The target was the CXXX repeat peptide modification system protein from Pelotomaculum.

Target sequence: MNNKKTNKKIGEVTNEEKKEITKLHGRKTALIELLKILNSTVPSQEEQDYLYSKATNELEKVELSLRKWWERIIQKYGLQNMEDRRLKIEFNTNRIYLVSND

Starting nanobody, numbered sequentially along the chain: EVQLLESGGGLVQPGGSLRLSCAASGRTFGSYVMGWFRQAPGKGREFVATIFRAGSLTYYGDSVKGRFTISRDNSKNTAYLQMNSLRAEDTAVYYCAARRDDDFEYGRGGGFDYWGQGTQVTVSS

Here is the predicted structure of the unmutated complex.
Amino acid sequence: MNNKKTNKKIGEVTNEEKKEITKLHGRKTALIELLKILNSTVPSQEEQDYLYSKATNELEKVELSLRKWWERIIQKYGLQNMEDRRLKIEFNTNRIYLVSND
Amino acid sequence: EVQLLESGGGLVQPGGSLRLSCAASGRTFGSYVMGWFRQAPGKGREFVATIFRAGSLTYYGDSVKGRFTISRDNSKNTAYLQMNSLRAEDTAVYYCAARRDDDFEYGRGGGFDYWGQGTQVTVSS
Repeated sequence: MNNKKTNKKIGEVTNEEKKEITKLHGRKTALIELLKILNSTVPSQEEQDYLYSKATNELEKVELSLRKWWERIIQKYGLQNMEDRRLKIEFNTNRIYLVSND
Repeated sequence: EVQLLESGGGLVQPGGSLRLSCAASGRTFGSYVMGWFRQAPGKGREFVATIFRAGSLTYYGDSVKGRFTISRDNSKNTAYLQMNSLRAEDTAVYYCAARRDDDFEYGRGGGFDYWGQGTQVTVSS
């Protein structure tokens, strides 16, 4: 097991930015749970197919919104050249830090 | 937690195509962000592509954009890299990688925790 505790603070999300990504995360989580239960809770095959298609389309939109949220953060802190790096938000402090492995 | 094994490498002529496969064993393949990296002789490891768990969100390195396509089949626990219009510069060992999908983390080409052994791709006339 690898202990990855090396951190370099590189920014701090605002409370509004935190609210945005938390809302997107909540939507993504709800859609994933919906997809898990669709075939057991909806009796008609036509209704299942419609809801499955709608839910997967919404999930794709939420994942794109999560990507755009991060791209805005990357631009805000000038991090466009960190393609081989991993960034993380620490919820308790709103800090963005760089996760280093090795 | 997850073990990755690449296959599909080989010798191919310039302009040709090759499809790499990355078979995953262990739990919950569908929970991982999957990626492909490559390392040419004498060079550092280069990011090639990333695909998120739903399969619709992808990222590509600039040197392969438009020529390579990453995909996944969660029912077969496999990720793929379709490589078209291959060039001599694509010669490298190609590695499959995985990390957990966490919305509060970002890493187009970094932060991968699990790695395969690699498969050789050689583009030569």

Every structure and effect on binding here came from a model's predictions, and none was measured.

## Mutant 1: A54R, Y106V

We began with two of the binder's loops. In CDR2, A54 grazed target L59 and E63. In CDR3, Y106 lay against target W70, I74 and L87, sharing a backbone hydrogen bond with L87. The modelled interface deteriorated, so the starting design stayed the baseline. The mutant had no reliable pose. Losing the aromatic ring may have hurt, but so may adding arginine.

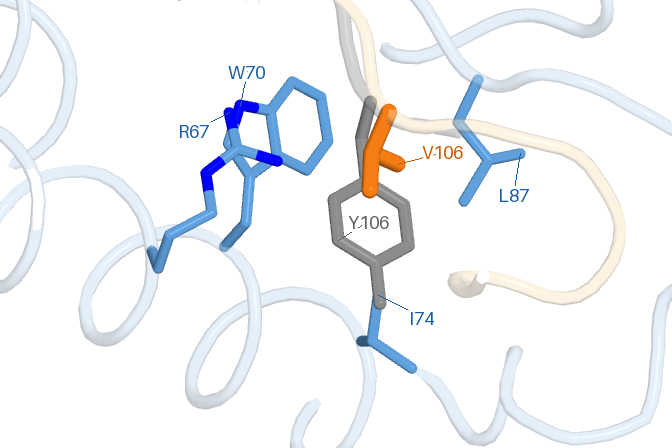
Y106V beside target R67, W70, I74 and L87, with the old side chain gray, the new one orange and target residues blue. In every panel, a dashed line is a polar contact in that particular model; the discussion ignores those that don't recur across predictions.

## Mutant 2: F52G, R108G

F52 in CDR2 had no steady partner, while R108 in CDR3 formed a salt bridge with target E71 but sat near the positive target R67. With glycine at both, the modelled interface improved, giving a new baseline. G108 made backbone hydrogen bonds with target E83 and R85, G52 brushed target E63, and the binder's framework F47 reached target D84. Removing bulk and a charge repulsion probably let the backbones approach.

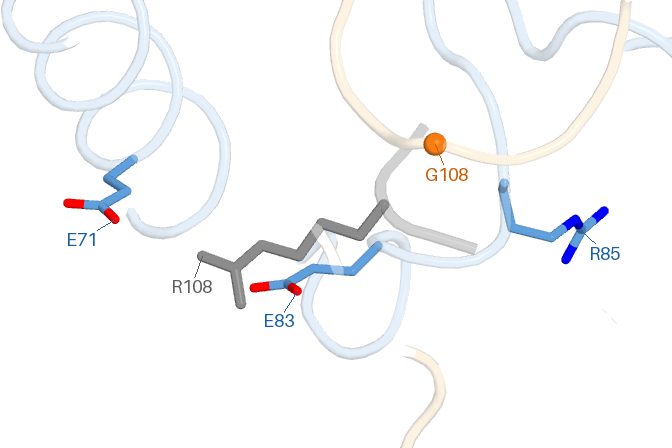
R108G with target E71, E83 and R85.

## Mutant 3: R99Q, F104L

Both mutations fell in CDR3. R99 rested against target R86 despite their like charges, and F104 nestled among target I21, H25, I89 and F91. The modelled interface deteriorated sharply, and the pair was dropped. The binder could not be placed with confidence. Leucine may have fitted that largely hydrophobic patch poorly, although R99Q could equally be responsible.

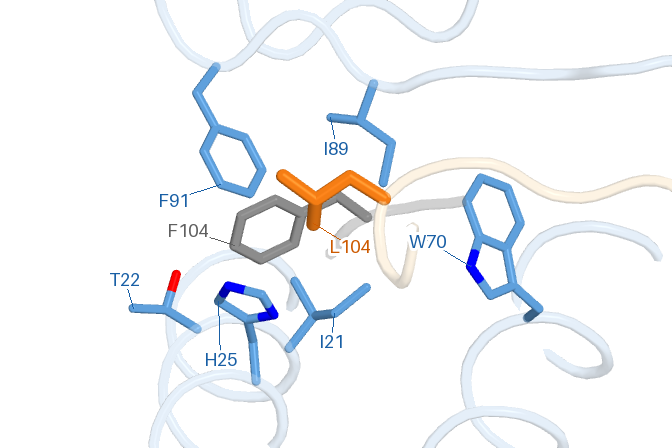
F104L among target I21, T22, H25, W70, I89 and F91.

## Mutant 4: D102I, Y106R

In CDR3, D102 formed salt bridges with target R86 and K88, and Y106 now touched target M82 and E83 as well as its original partners. A large deterioration of the modelled interface followed, and the baseline stood. No dependable pose emerged. Both mutations were plausible causes, since one removed a complementary charge and the other put a charge into mostly nonpolar surroundings.

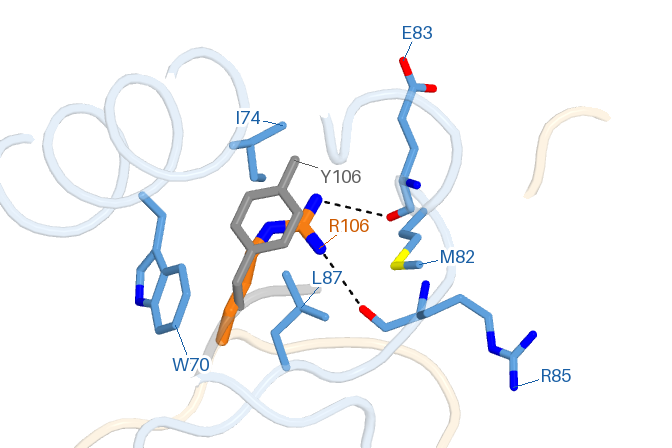
Y106R with target W70, I74, M82, E83, R85 and L87.

## Mutant 5: L57D, R99Q

L57 in CDR2 leaned on target E63 and R67, and R99 in CDR3 on target R86. Here the modelled interface deteriorated badly, and neither mutation was kept. With the pose uncertain, we could only suspect repulsion between the new aspartate and target E63, or a cost from R99Q.

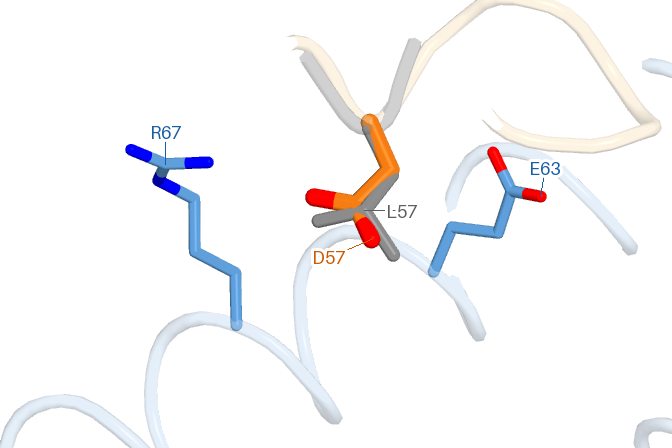
L57D laid onto the earlier design's pose, beside target E63 and R67.

## Mutant 6: D102S, F104L, G109R

Next came a triple mutation in CDR3. D102 paired with target R86 and K88, F104 occupied the patch around target F91, and G109 bonded backbone to backbone with target R85. The modelled interface deteriorated greatly, leaving the baseline in place. There was no trustworthy pose to show whether lost charge, a lost ring or lost flexibility mattered most.

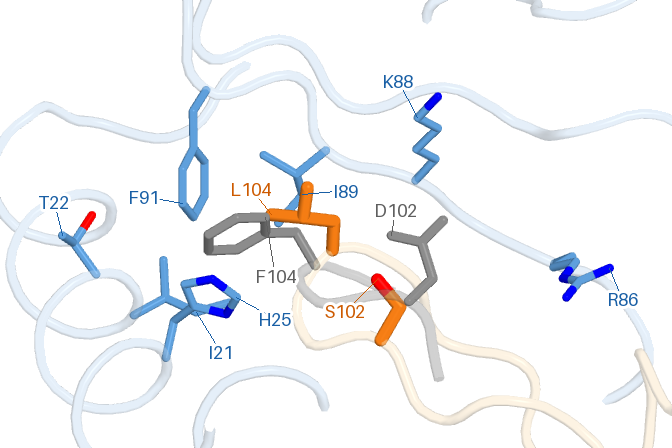
F104L and D102S with target I21, T22, H25, R86, K88, I89 and F91.

## Mutant 7: A54K, D101E

A54 in CDR2 touched target L59 and E63, its backbone bonding to the latter. D101 in CDR3 formed a salt bridge with target K28. The modelled interface deteriorated severely, and the mutant was discarded. K54 did pair with target E63, but the binder shifted and E101 hardly reached target K28. Longer side chains seemed to disturb the fit even with suitable charges.

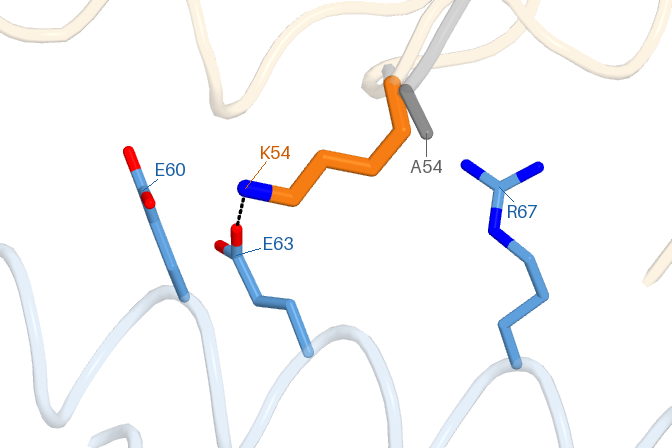
A54K near target E60, E63 and R67, with the old binder laid onto the new pose.

## Mutant 8: G52S, A54P

Within CDR2, G52 only skimmed target E63, whereas A54 was hydrogen-bonded to it and touched target L59. The modelled interface deteriorated, so the baseline held. Serine added no contact, and proline kept only the packing against target E63. Proline lacks an amide hydrogen and restricts the backbone, either of which might explain the missing bond.

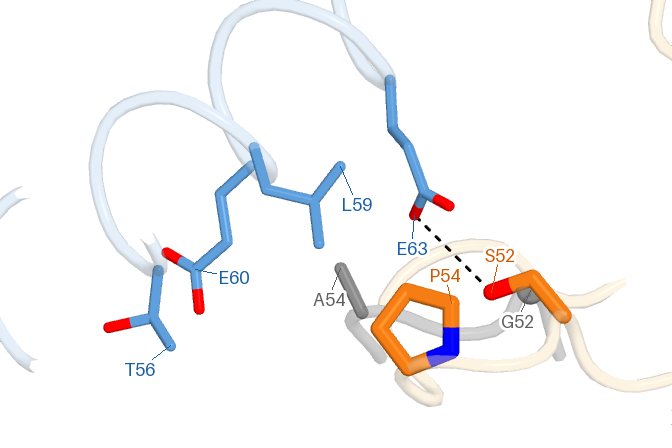
A54P and G52S with target T56, L59, E60 and E63.

## Mutant 9: R53F, D103N, F104N

R53 in CDR2 touched target I32 and bonded through its backbone to target E63. In CDR3, D103 hydrogen-bonded to target H25, next to F104 in its hydrophobic patch. The modelled interface was essentially unchanged, and the baseline was retained. F53 found target L35 and L59, N103 kept the histidine bond, and N104 touched target F91 and bonded to the backbone of target I89. The new contacts may have offset the ring lost at 104.

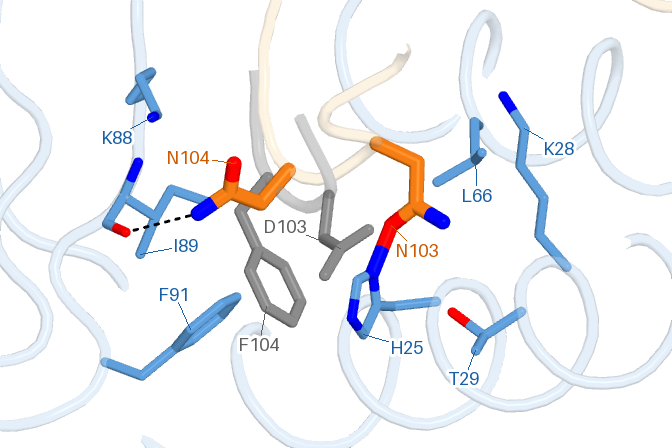
F104N and D103N with target H25, K28, T29, L66, K88, I89 and F91.

## Mutant 10: T58H, D103L, G109Y

All three original residues made hydrogen bonds: T58 in CDR2 to target R67, and D103 and G109 in CDR3 to target H25 and R85, respectively. The modelled interface deteriorated steeply, and nothing was carried forward. The binder's placement was unresolved. Tyrosine may have crowded a close backbone contact, but its effect was not isolated.

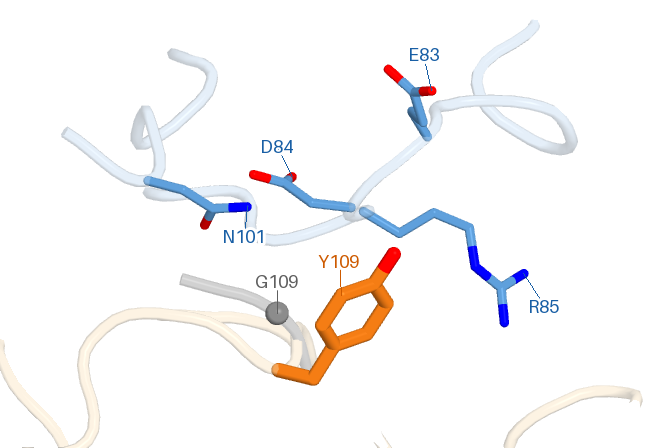
G109Y with target E83, D84, R85 and N101.

## Mutant 11: R99Q, D103R

In CDR3, R99 lay beside target R86, and D103 against target H25. Replacing them made the modelled interface deteriorate heavily, so the baseline remained. No convincing pose was found. Arginine at 103 might have been repelled by the nearby target K28, though every mutant carrying R99Q had fared similarly.

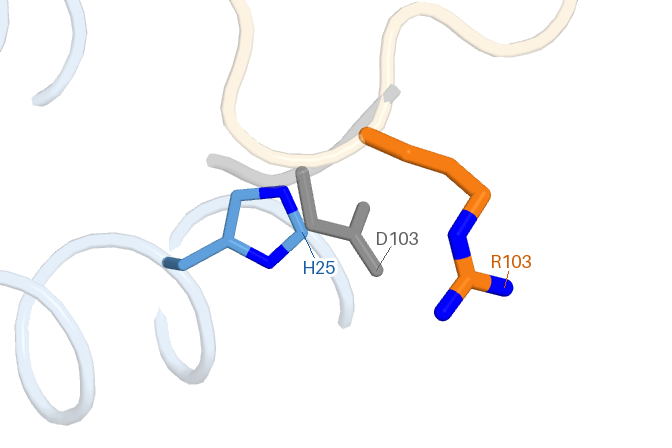
D103R beside target H25.

## Mutant 12: L57G, G110S

L57 in CDR2 contacted target E63 and R67, and the backbone of G110 in CDR3 bonded to target R86. The modelled interface deteriorated, and both mutations were set aside. S110 bonded to the backbone of target D84 and R85, but G57 made little contact. The binder moved, and its F47, Y59 and Y60 lost contacts with target E83 and D84, probably outweighing the gains.

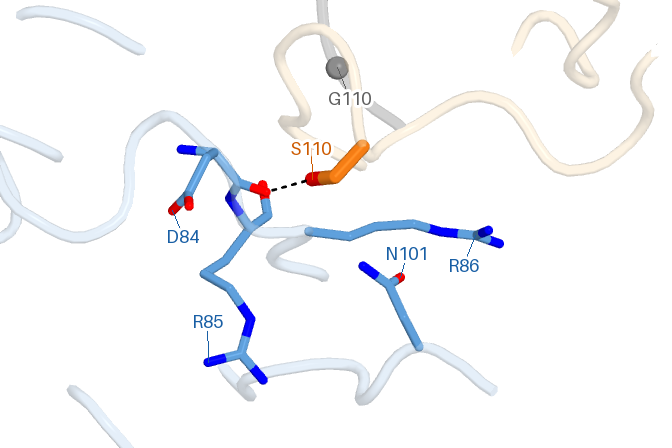
G110S near target D84, R85, R86 and N101, with the old binder laid onto the new pose.

## Mutant 13: L57Q, G109E

The same CDR2 leucine changed again, now with G109, the CDR3 backbone partner of target R85. The baseline survived, as the modelled interface deteriorated. Q57 touched only target E63, and E109 traded the backbone bond for contact with the like-charged target D84. The pose shifted and binder F47, Y59 and Y60 again lost contacts, suggesting that these depended on how the loops sat.

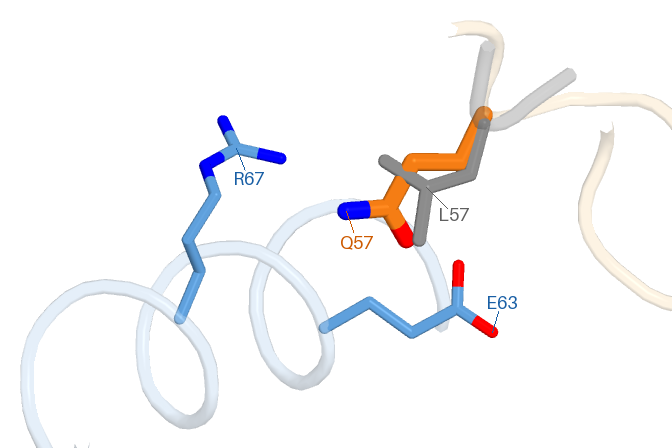
L57Q near target E63 and R67, with the old binder laid onto the new pose.

## Mutant 14: A54N, G107Y

A54 in CDR2 sat against target L59 and E63, while G107 in CDR3 lightly touched target M82, E83 and R85. This pair made the modelled interface deteriorate and was not kept. In a shifted pose, N54 met target K36 and Y107 met target R86, while binder L57 and T58 lost contacts with target R67. The added bulk probably did not fit the earlier arrangement.

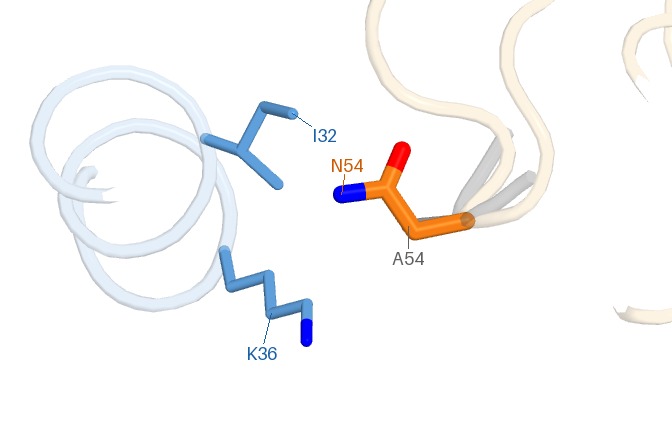
A54N near target I32 and K36, with the old binder laid onto the new pose.

## Mutant 15: D103G, E105D, G111E

These mutations rearranged the acidic residues of CDR3. D103 bonded to target H25, E105 paired with target R86 and bonded through its backbone to target W70, and G111 grazed target R86. The modelled interface improved, and this became the baseline.

D105 formed salt bridges with both target R86 and K88, and the G103 backbone bonded to target K28. E111 sat near the binder's own D102, which lost its salt bridge to target K88. The shorter acid at 105 may have suited the basic pair, but no mutation could be credited alone.

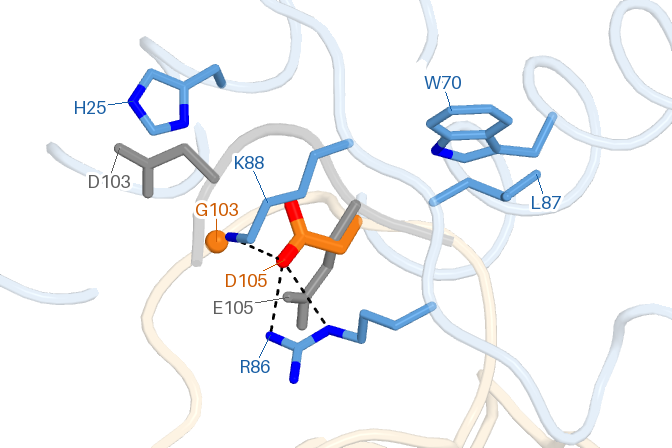
E105D and D103G with target H25, W70, R86, L87 and K88.

## Mutant 16: S56G, L57S

Back in CDR2, S56 hydrogen-bonded to target E60 and E63 and touched target L64, while L57 lay against target E63 and R67. With both made smaller, the modelled interface improved, and the baseline advanced. The backbones of G55 and G56 bonded to target E63, G56 also bonded to the backbone of target L64, and S57 still touched E63. Less bulk probably let the loop settle against the helix.

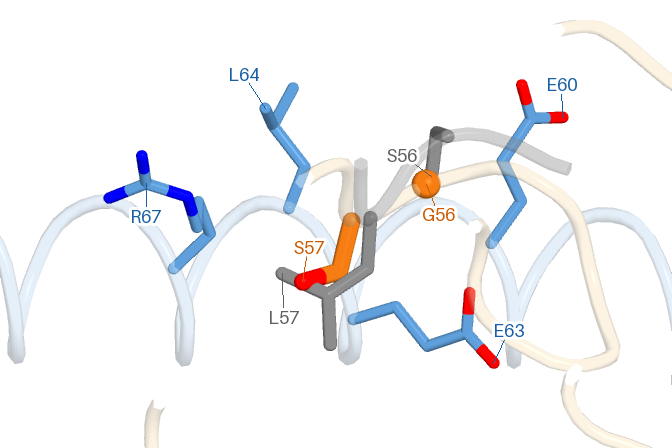
S56G and L57S with target E60, E63, L64 and R67.

## Mutant 17: G55D, G107N

G55 in CDR2 had just gained its backbone bond to target E63, and G107 in CDR3 brushed target E83 and R85. The modelled interface deteriorated drastically, and the mutant was rejected. Without a reliable pose, contacts offered no explanation, although an acid beside target E63 or the loss of either glycine could have been costly.

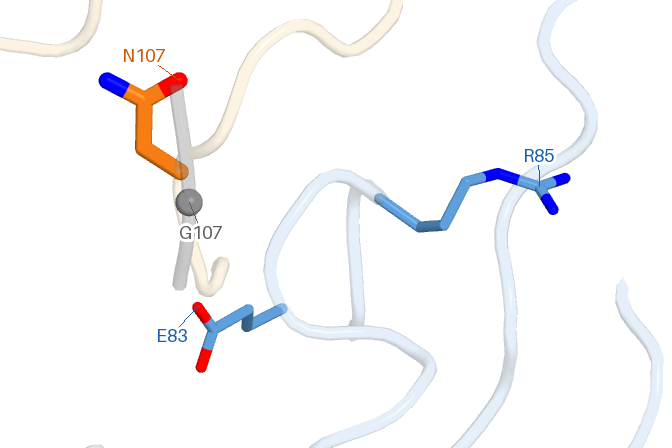
G107N with target E83 and R85.

## What this target wanted

The best design was mutant 16, carrying F52G, S56G, L57S, D103G, E105D, R108G and G111E. Its modelled interface was confidently predicted and had improved greatly over the start.

Final sequence: EVQLLESGGGLVQPGGSLRLSCAASGRTFGSYVMGWFRQAPGKGREFVATIGRAGGSTYYGDSVKGRFTISRDNSKNTAYLQMNSLRAEDTAVYYCAARRDDGFDYGGGGEFDYWGQGTQVTVSS

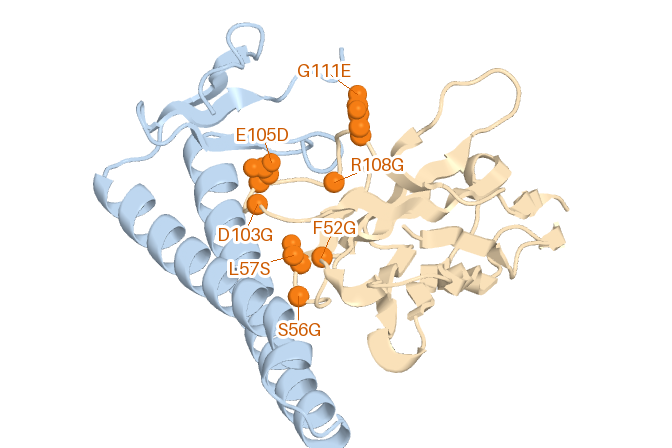
The final complex, with the target pale blue, the binder pale orange and side chains that differ from the start as orange spheres.

So what did the predictions favor? First, small residues that let the binder's backbone make the bonds. In CDR2, A54, G55, G56 and S57 fitted the helix around target E63. In CDR3, G108 and G109 paired with the target loop at E83 and R85, a region also held by binder F47, Y59, Y60 and K65.

Second, they favored aromatic rings on the hydrophobic patches: Y106 against target W70, I74 and L87, and F104 against target I21, L66 and F91, although asparagine at 104 was tolerated in one combination. Third, they favored short acids facing positive charges, with D101 at target K28 and D105 at target R86 and K88.

The predictions argued against larger residues at binder positions 54, 55, 107, 109 and 110, aspartate at 57, leucine or arginine at 103, and replacing R99 or Y106. Because every mutant combined mutations, these preferences remained inferences about individual positions.